Q: What chemical problem does this site on the bacterial VapC family toxin, from a type II toxin-antitoxin system, pose for a binder?

A: It mixes acidic side chains, which need polar partners when buried, with hydrophobic helix surface and exposed backbone. One binder has to suit them all.

Q: The target sequence is: MLYIDTSVLLVYTLTQTVERERYRPTAEFFAHVASGALAAATSFYALHEVHVFALNSAPDFSVGAAYGRAALVQILSLPLQLFPLLSRVERRRHAARFASLRDSSDLPHAVAAAIHGCEAIVTYDSHFDAVSTVLPCRRPEDFLAQLPRG

The starting nanobody is: QVQLQESGGGLVQAGGSLRLSCAASGRTYRIVAMGWFRQAPGKEREFVATIAAIPAVTYYTDSVKGRFTISRDNAKNTVYLQMNSLKPDDTAVYYCAAAKTFRNDYYSPDRYAYWGQGTQVTVSS

Folding the sequences together gives this model.
């Protein structure tokens, strides 16, 4: 099962027009998630960050909120597993495994992926490269190369 | 974590045109707006134009409206400033900037987390 972080969700839902090189492989990756060819998950941390990004993208709160709602509907329409928020104990217990992610926004993603037994983190965020010896970190296109194409 | 690289500056006669480019690289997925500021000698850096990521809405300072157009190349993560009908008063170093939040004070340099090194635009009379 693959853990999808916020950066990949943003390219899929909100930034496709400004991240067009990334959008093409991201859209194909999510087509395989939608068909069941790839088993994938995300967390409430990622959903929250997508919503906050949308709110921060417009001066008018109602415009930002409308974009955020549409993005969340799109994500929740996919057959993704959703991991709950981590407890304070879970974050503390597992933080040492991912000490190089002392940026608190990336740490919960790595911990959630590890606790739930994900085989990799799917991300465009190079901050995760520092923990790839603990949990493989890949881009959406890396999983397309691994699939039989016929 | 975001790098901005400007290009396209130079010397041009009054009434002429220039196109500035700003290529963004790195952790660009968190950028909500990109824009241009300019600084003439002895003056503070002033807002010129900005474009939001979603929706792709544009904003301009009054002195450039109708003459300058900000746009985005959706394939290259690049923002352009097309400058037409240039005047000597447009002479400045032009800086590309990127914001992680986009609010009603989008004209303030303090809203922008990342900056390029600048490109000189000189308009001769």
């Amino acid at each position: 099962m693959l853990y999808i972080d916020t950066s990949v969700l943003l390219v899929y839902t909100l930034t496709q027009t400004v991240e067009r090189e990334r959008y093409r492989p991201t859209a194909e990756f999510f087509a395989h998630v939608a068909s069941g060819a790839l088993a994938a998950a995300t967390s409430f941390y990622a959903l929250h960050e997508v919503h906050v990004f949308a709110l921060n993208s417009a001066p008018d709160f109602s415009v930002g909120a409308a974009y955020g709602r549409a993005a969340l509907v799109q994500i929740l329409s996919l057959p993704l597993q959703l991991f709950p928020l981590l407890s304070r104990v879970e974050r503390r217990r597992h933080a040492a495994r991912f000490a190089s992610l002392r940026d608190s926004s990336d740490l919960p993603h790595a911990v959630a992926a590890a606790i739930h037994g994900c085989e990799a983190i799917v991300t465009y965020d190079s901050h995760f490269d520092a923990v790839s010896t603990v949990l493989p970190c890949r881009r959406p296109e890396d999983f397309l190369a691994q699939l039989p194409r016929g | 974590q975001v790098q901005l690289q400007e290009s396209g500056g130079g010397l041009v006669q009054a009434g002429g045109s220039l196109r500035l480019s700003c290529a963004a690289s790195g952790r660009t997925y968190r950028i909500v707006a990109m824009g241009w500021f300019r600084q003439a000698p002895g003056k503070e850096r002033e807002f010129v134009a900005t474009i939001a990521a979603i929706p792709a809405v544009t904003y301009y300072t009054d002195s450039v409206k109708g003459r300058f157009t900000i746009s985005r190349d959706n394939a290259k993560n690049t923002v352009y400033l097309q400058m037409n009908s240039l005047k000597p008063d447009d002479t400045a170093v032009y800086y590309c900037a990127a914001a992680k939040t986009f609010r009603n004070d989008y004209y303030s340099p303090d809203r922008y987390a990342y900056w390029g090194q600048g490109t000189q635009v000189t308009v001769s009379s």

How do they meet?

A: All structures and outcomes here are a model's predictions, not assay measurements. Numbering runs sequentially along each chain, without an antibody scheme. The binder's CDR1 reaches the target's acidic Glu49 and Asp125, CDR2 covers a hydrophobic patch around target Phe53, and CDR3 follows the target from Leu55 to Pro59.

Q: What does V32L+Y59A do?

A: It is predicted to impair binding, so the starting design remains the current lead. Val32 in CDR1 rests against target Phe53, Asn56 and Ser57, while Tyr59 in CDR2 grazes target Pro59. Leucine may crowd its site, but the mutant cannot be placed reliably and neither edit is isolated.

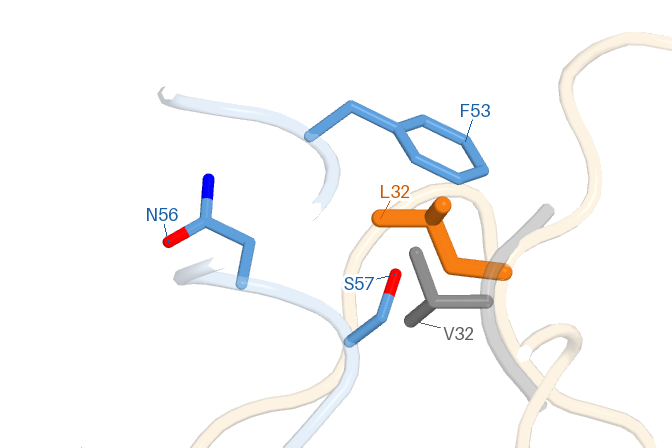
V32L is shown with the old side chain gray, the new one orange, and target Phe53, Asn56 and Ser57 blue. In every panel, a dashed line is a polar contact in that particular model; the discussion ignores those that don't recur across predictions.

Q: And R27S+F102P?

A: Predicted affinity decreases. Arg27 in CDR1 forms a salt bridge with target Asp125 and a hydrogen bond to target His127. Phe102 in CDR3 bonds backbone to backbone with target Asn56. The mutant's pose is uncertain, but serine lacks the charge and proline the backbone NH, and either loss could matter.

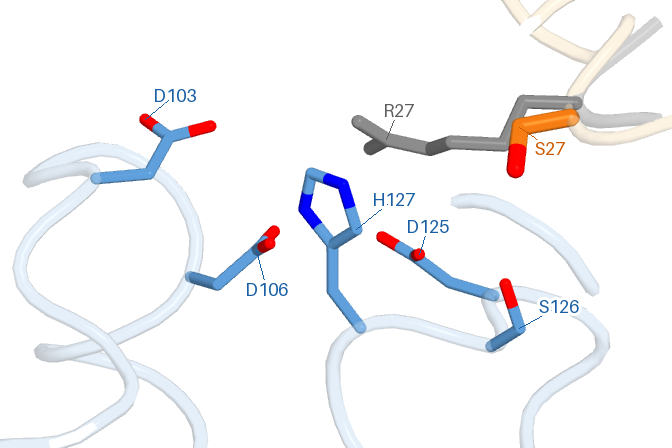
R27S is overlaid on the earlier pose, near target Asp103, Asp106, Asp125 and His127.

Q: How does R30T+I54F fare?

A: Predicted binding is about unchanged, and the current lead stays. Arg30 in CDR1 pairs with target Glu49, and Ile54 in CDR2 lies against target Leu14, Phe53, Ser57 and Tyr67. Threonine gives up the charge, while phenylalanine adds hydrophobic bulk. Without a dependable pose, the contacts cannot explain the tie.

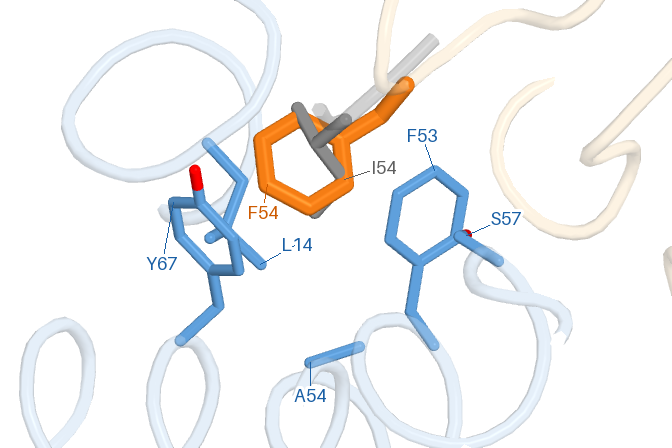
I54F appears among target Leu14, Phe53, Ser57 and Tyr67.

Q: What about V32L+R103K?

A: This mutant is a poorer predicted binder. Arg103 in CDR3 hydrogen-bonds to target Asn56 and the backbone of target Leu55. Lysine keeps the charge but may not reproduce those bonds, and leucine again enlarges binder Val32. Their placement is unresolved, so either could be responsible.

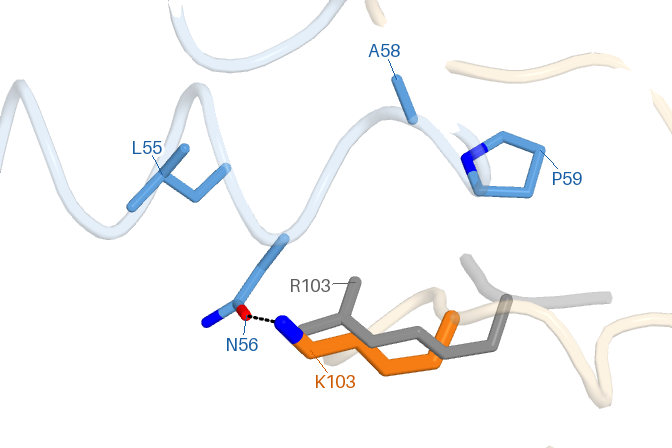
R103K is drawn with target Leu55, Asn56, Ala58 and Pro59.

Q: What happens with R27I+Y29D?

A: The calculation disfavors it. Tyr29 in CDR1 touches target Ser7 and hydrogen-bonds to target Asp125, the partner of binder Arg27. No clear pose emerges, but removing a positive charge and adding a negative one beside that acid plausibly causes repulsion.

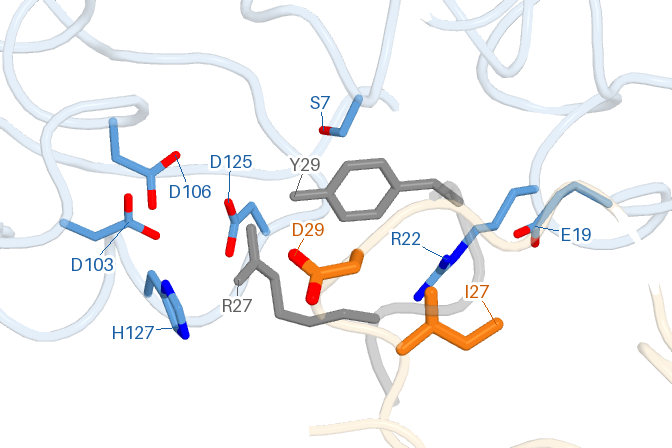
Y29D and R27I are superimposed on the earlier pose, with target Ser7, Glu19, Asp125 and His127.

Q: And A52I alone?

A: It is predicted to impair binding. Ala52 in CDR2 only brushes target Ser57. Isoleucine branches close to the backbone and might fit this loop poorly, although there is no reliable pose to confirm that.

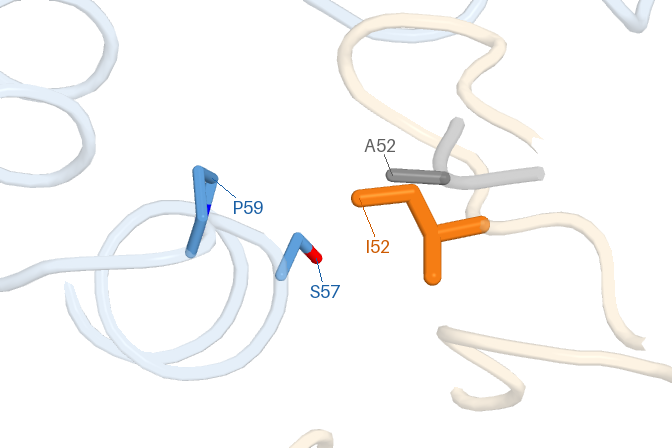
A52I is shown beside target Ser57 and Pro59.

Q: What comes of Y29E+R103L?

A: Predicted affinity decreases, leaving the starting design as the current lead. Glutamate puts an acid where binder Tyr29 meets target Asp125, and leucine cannot make the side-chain hydrogen bonds of binder Arg103. Both are plausible costs, though the mutant's geometry is unsettled.

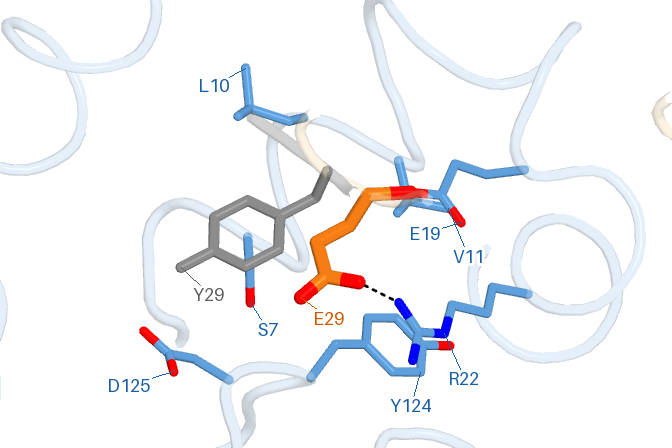
Y29E appears with target Ser7, Glu19, Arg22, Tyr124 and Asp125.

Q: What does F102V do?

A: It is predicted to improve binding, and this mutant becomes the current lead. Val102 keeps the backbone bond to target Asn56 and the contact with target Ser57, but leans on target Ala58 instead of Pro59. Binder Thr101 gains a hydrogen bond to target Asn56, while target Pro59 gains a backbone bond with binder Asn104 and contact with binder Tyr106. Binder Arg103 loses its bond to target Leu55. The smaller side chain seems to let CDR3 settle along the target's backbone.

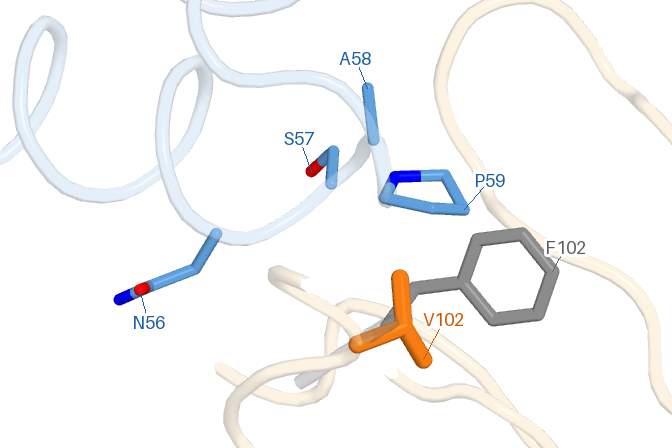
F102V is drawn against target Asn56, Ser57, Ala58 and Pro59.

Q: How does R103K fare by itself on that background?

A: Predicted affinity decreases sharply, and the pose becomes uncertain. In the current lead, Arg103 only skims target Leu55, Asn56, Ala58 and Pro59, which does not explain so large a loss. Positive charge alone is apparently insufficient here.

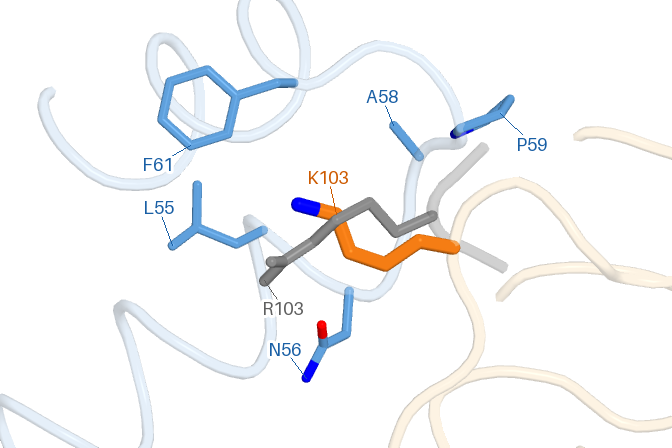
R103K is shown near target Leu55, Asn56, Pro59 and Phe61.

Q: And Y29L+T101S?

A: The calculation favors this pair, and both edits join the current lead. Where Tyr29 meets target Ser7 and Asp125, Leu29 lies against target Glu19, Arg22 and Tyr124, perhaps suiting their nonpolar portions. Ser101 in CDR3 preserves threonine's hydrogen bond to target Asn56, while binder Arg27 loses its bond to target His127. Neither edit can be credited separately.

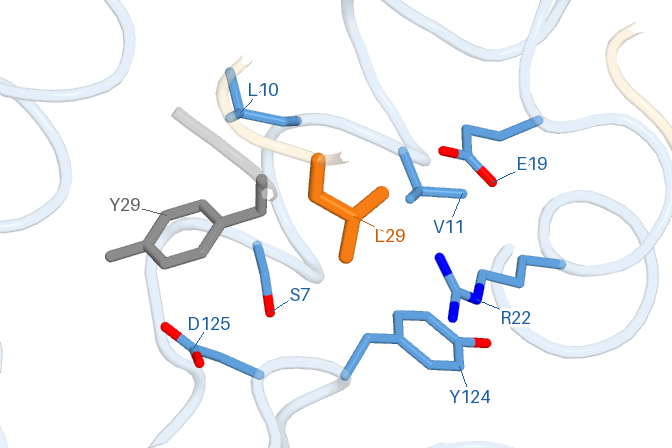
Y29L appears among target Ser7, Glu19, Arg22, Tyr124 and Asp125.

Q: What about I54T+R103P?

A: It is a far poorer predicted binder, with no trustworthy pose. Threonine offers a smaller, polar group to the hydrophobic patch under binder Ile54. Proline replaces an arginine now resting on target Leu55 and may distort CDR3. Either could account for the loss.

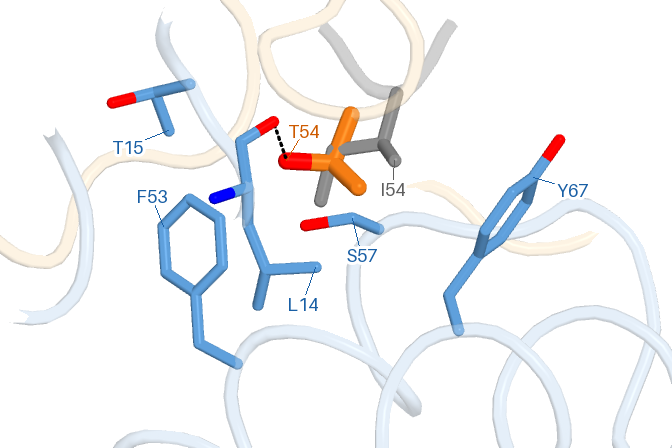
I54T is drawn with target Leu14, Phe53, Ser57 and Tyr67.

Q: What happens with D105Y?

A: The calculation strongly disfavors it. Asp105 in CDR3 makes only glancing contact with target Pro59, and tyrosine finds no consistent target partner. The contacts leave this unexplained, though aspartate might support the loop's shape.

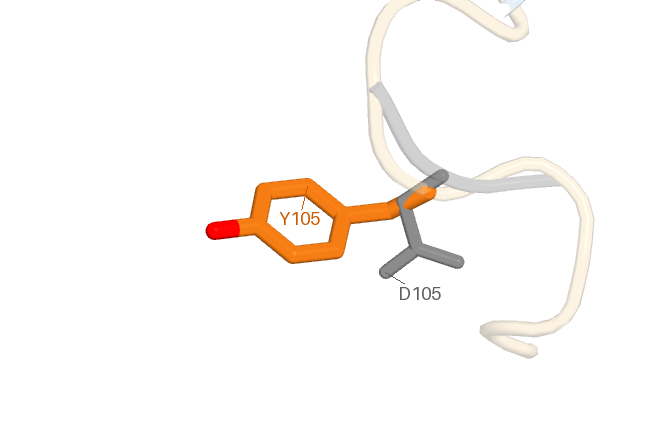
D105Y is shown with no target residue close enough to draw.

Q: How does V32A+P55G fare?

A: Predicted affinity increases, making this mutant the current lead. Ala32 retains target Ser57 but gives up valine's contacts with target Phe53 and Asn56. In CDR2, Pro55 rests on target Tyr67, whereas Gly55 lightly touches target Leu14 and Thr17. Less packing does not itself explain a gain, but reduced bulk or a freer backbone may help the loops seat.

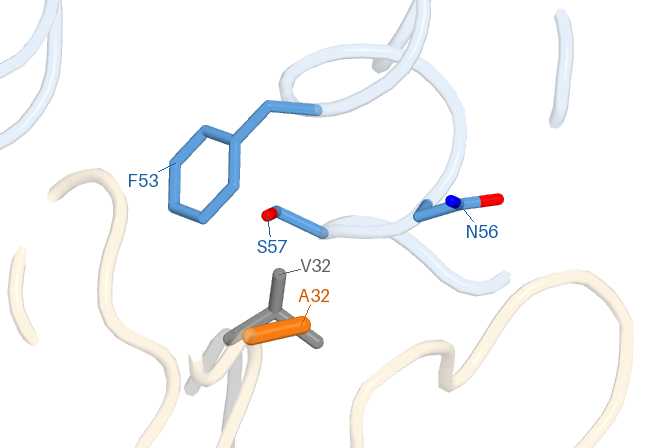
V32A appears beside target Phe53, Asn56 and Ser57.

Q: And L29F+I54M?

A: This pair is predicted to impair binding severely. Binder Leu29 sits against target Arg22 and Tyr124, and binder Ile54 against target Leu14, Phe53, Ala54, Ser57 and Tyr67. Both replacements remain hydrophobic, suggesting that shape matters at one or both sites, but the mutant cannot be positioned with confidence.

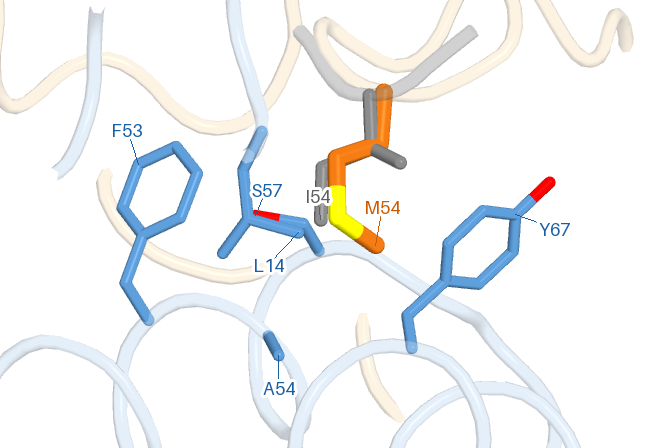
I54M is shown among target Leu14, Phe53, Ala54, Ser57 and Tyr67.

Q: What does A52L+D110E do?

A: It gives a better predicted binder, which becomes the current lead. Leu52 keeps alanine's light contacts with target Val18 and Ser57 and also brushes target Pro59. Neither Asp110 nor Glu110 in CDR3 steadily touches the target. Elsewhere, salt bridges form from binder Arg27 to target Asp103 and from framework Arg72 to target Glu19, while binder Ile54 leaves target Ala54. The benefit may be indirect and could come from either edit.

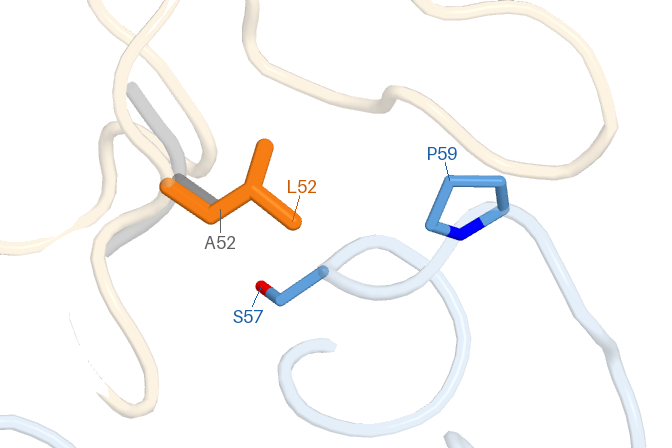
A52L is drawn near target Ser57 and Pro59.

Q: Which design is best overall?

A: The one carrying Y29L+V32A+A52L+P55G+T101S+F102V+D110E is a far better predicted binder than the start, with a confidently modelled interface.

Its sequence is: QVQLQESGGGLVQAGGSLRLSCAASGRTLRIAAMGWFRQAPGKEREFVATILAIGAVTYYTDSVKGRFTISRDNAKNTVYLQMNSLKPDDTAVYYCAAAKSVRNDYYSPERYAYWGQGTQVTVSS

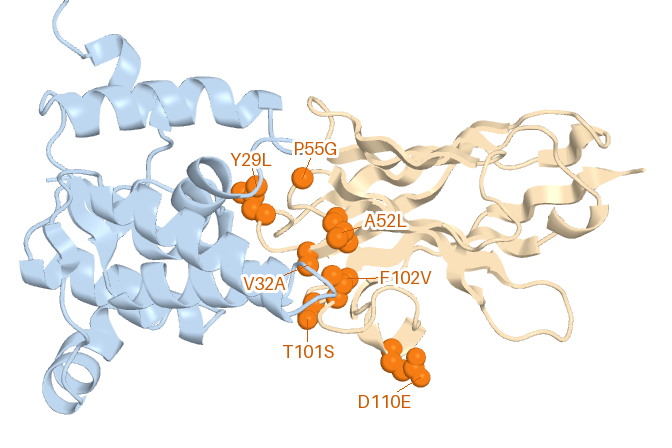
The whole final complex shows the target in pale blue, the binder in pale orange, and side chains that differ from the start as orange spheres.

Q: What does this target want from a binder?

A: The predictions favor arginines facing its acids: binder Arg27 with target Asp103, Asp106 and Asp125, and binder Arg72 with target Glu19. Binder Arg30 pairs with target Glu49, though its necessity is unclear. Aliphatic side chains supply packing, with binder Leu29 near target Tyr124 and binder Ile54 on the patch around target Phe53.

In CDR3, they favor compact Ser101 and Val102, with backbone bonds from binder Val102 and Asn104 to target Asn56 and Pro59. Small residues at binder positions 32 and 55 are favored together, as is binder Leu52 alongside Glu110.

Single edits in the binder argue against isoleucine at 52, lysine at 103 and tyrosine at 105. Paired edits suggest, less firmly, keeping Arg27 and avoiding acids or phenylalanine at 29, leucine at 32, threonine or methionine at 54, and proline at 102 or 103.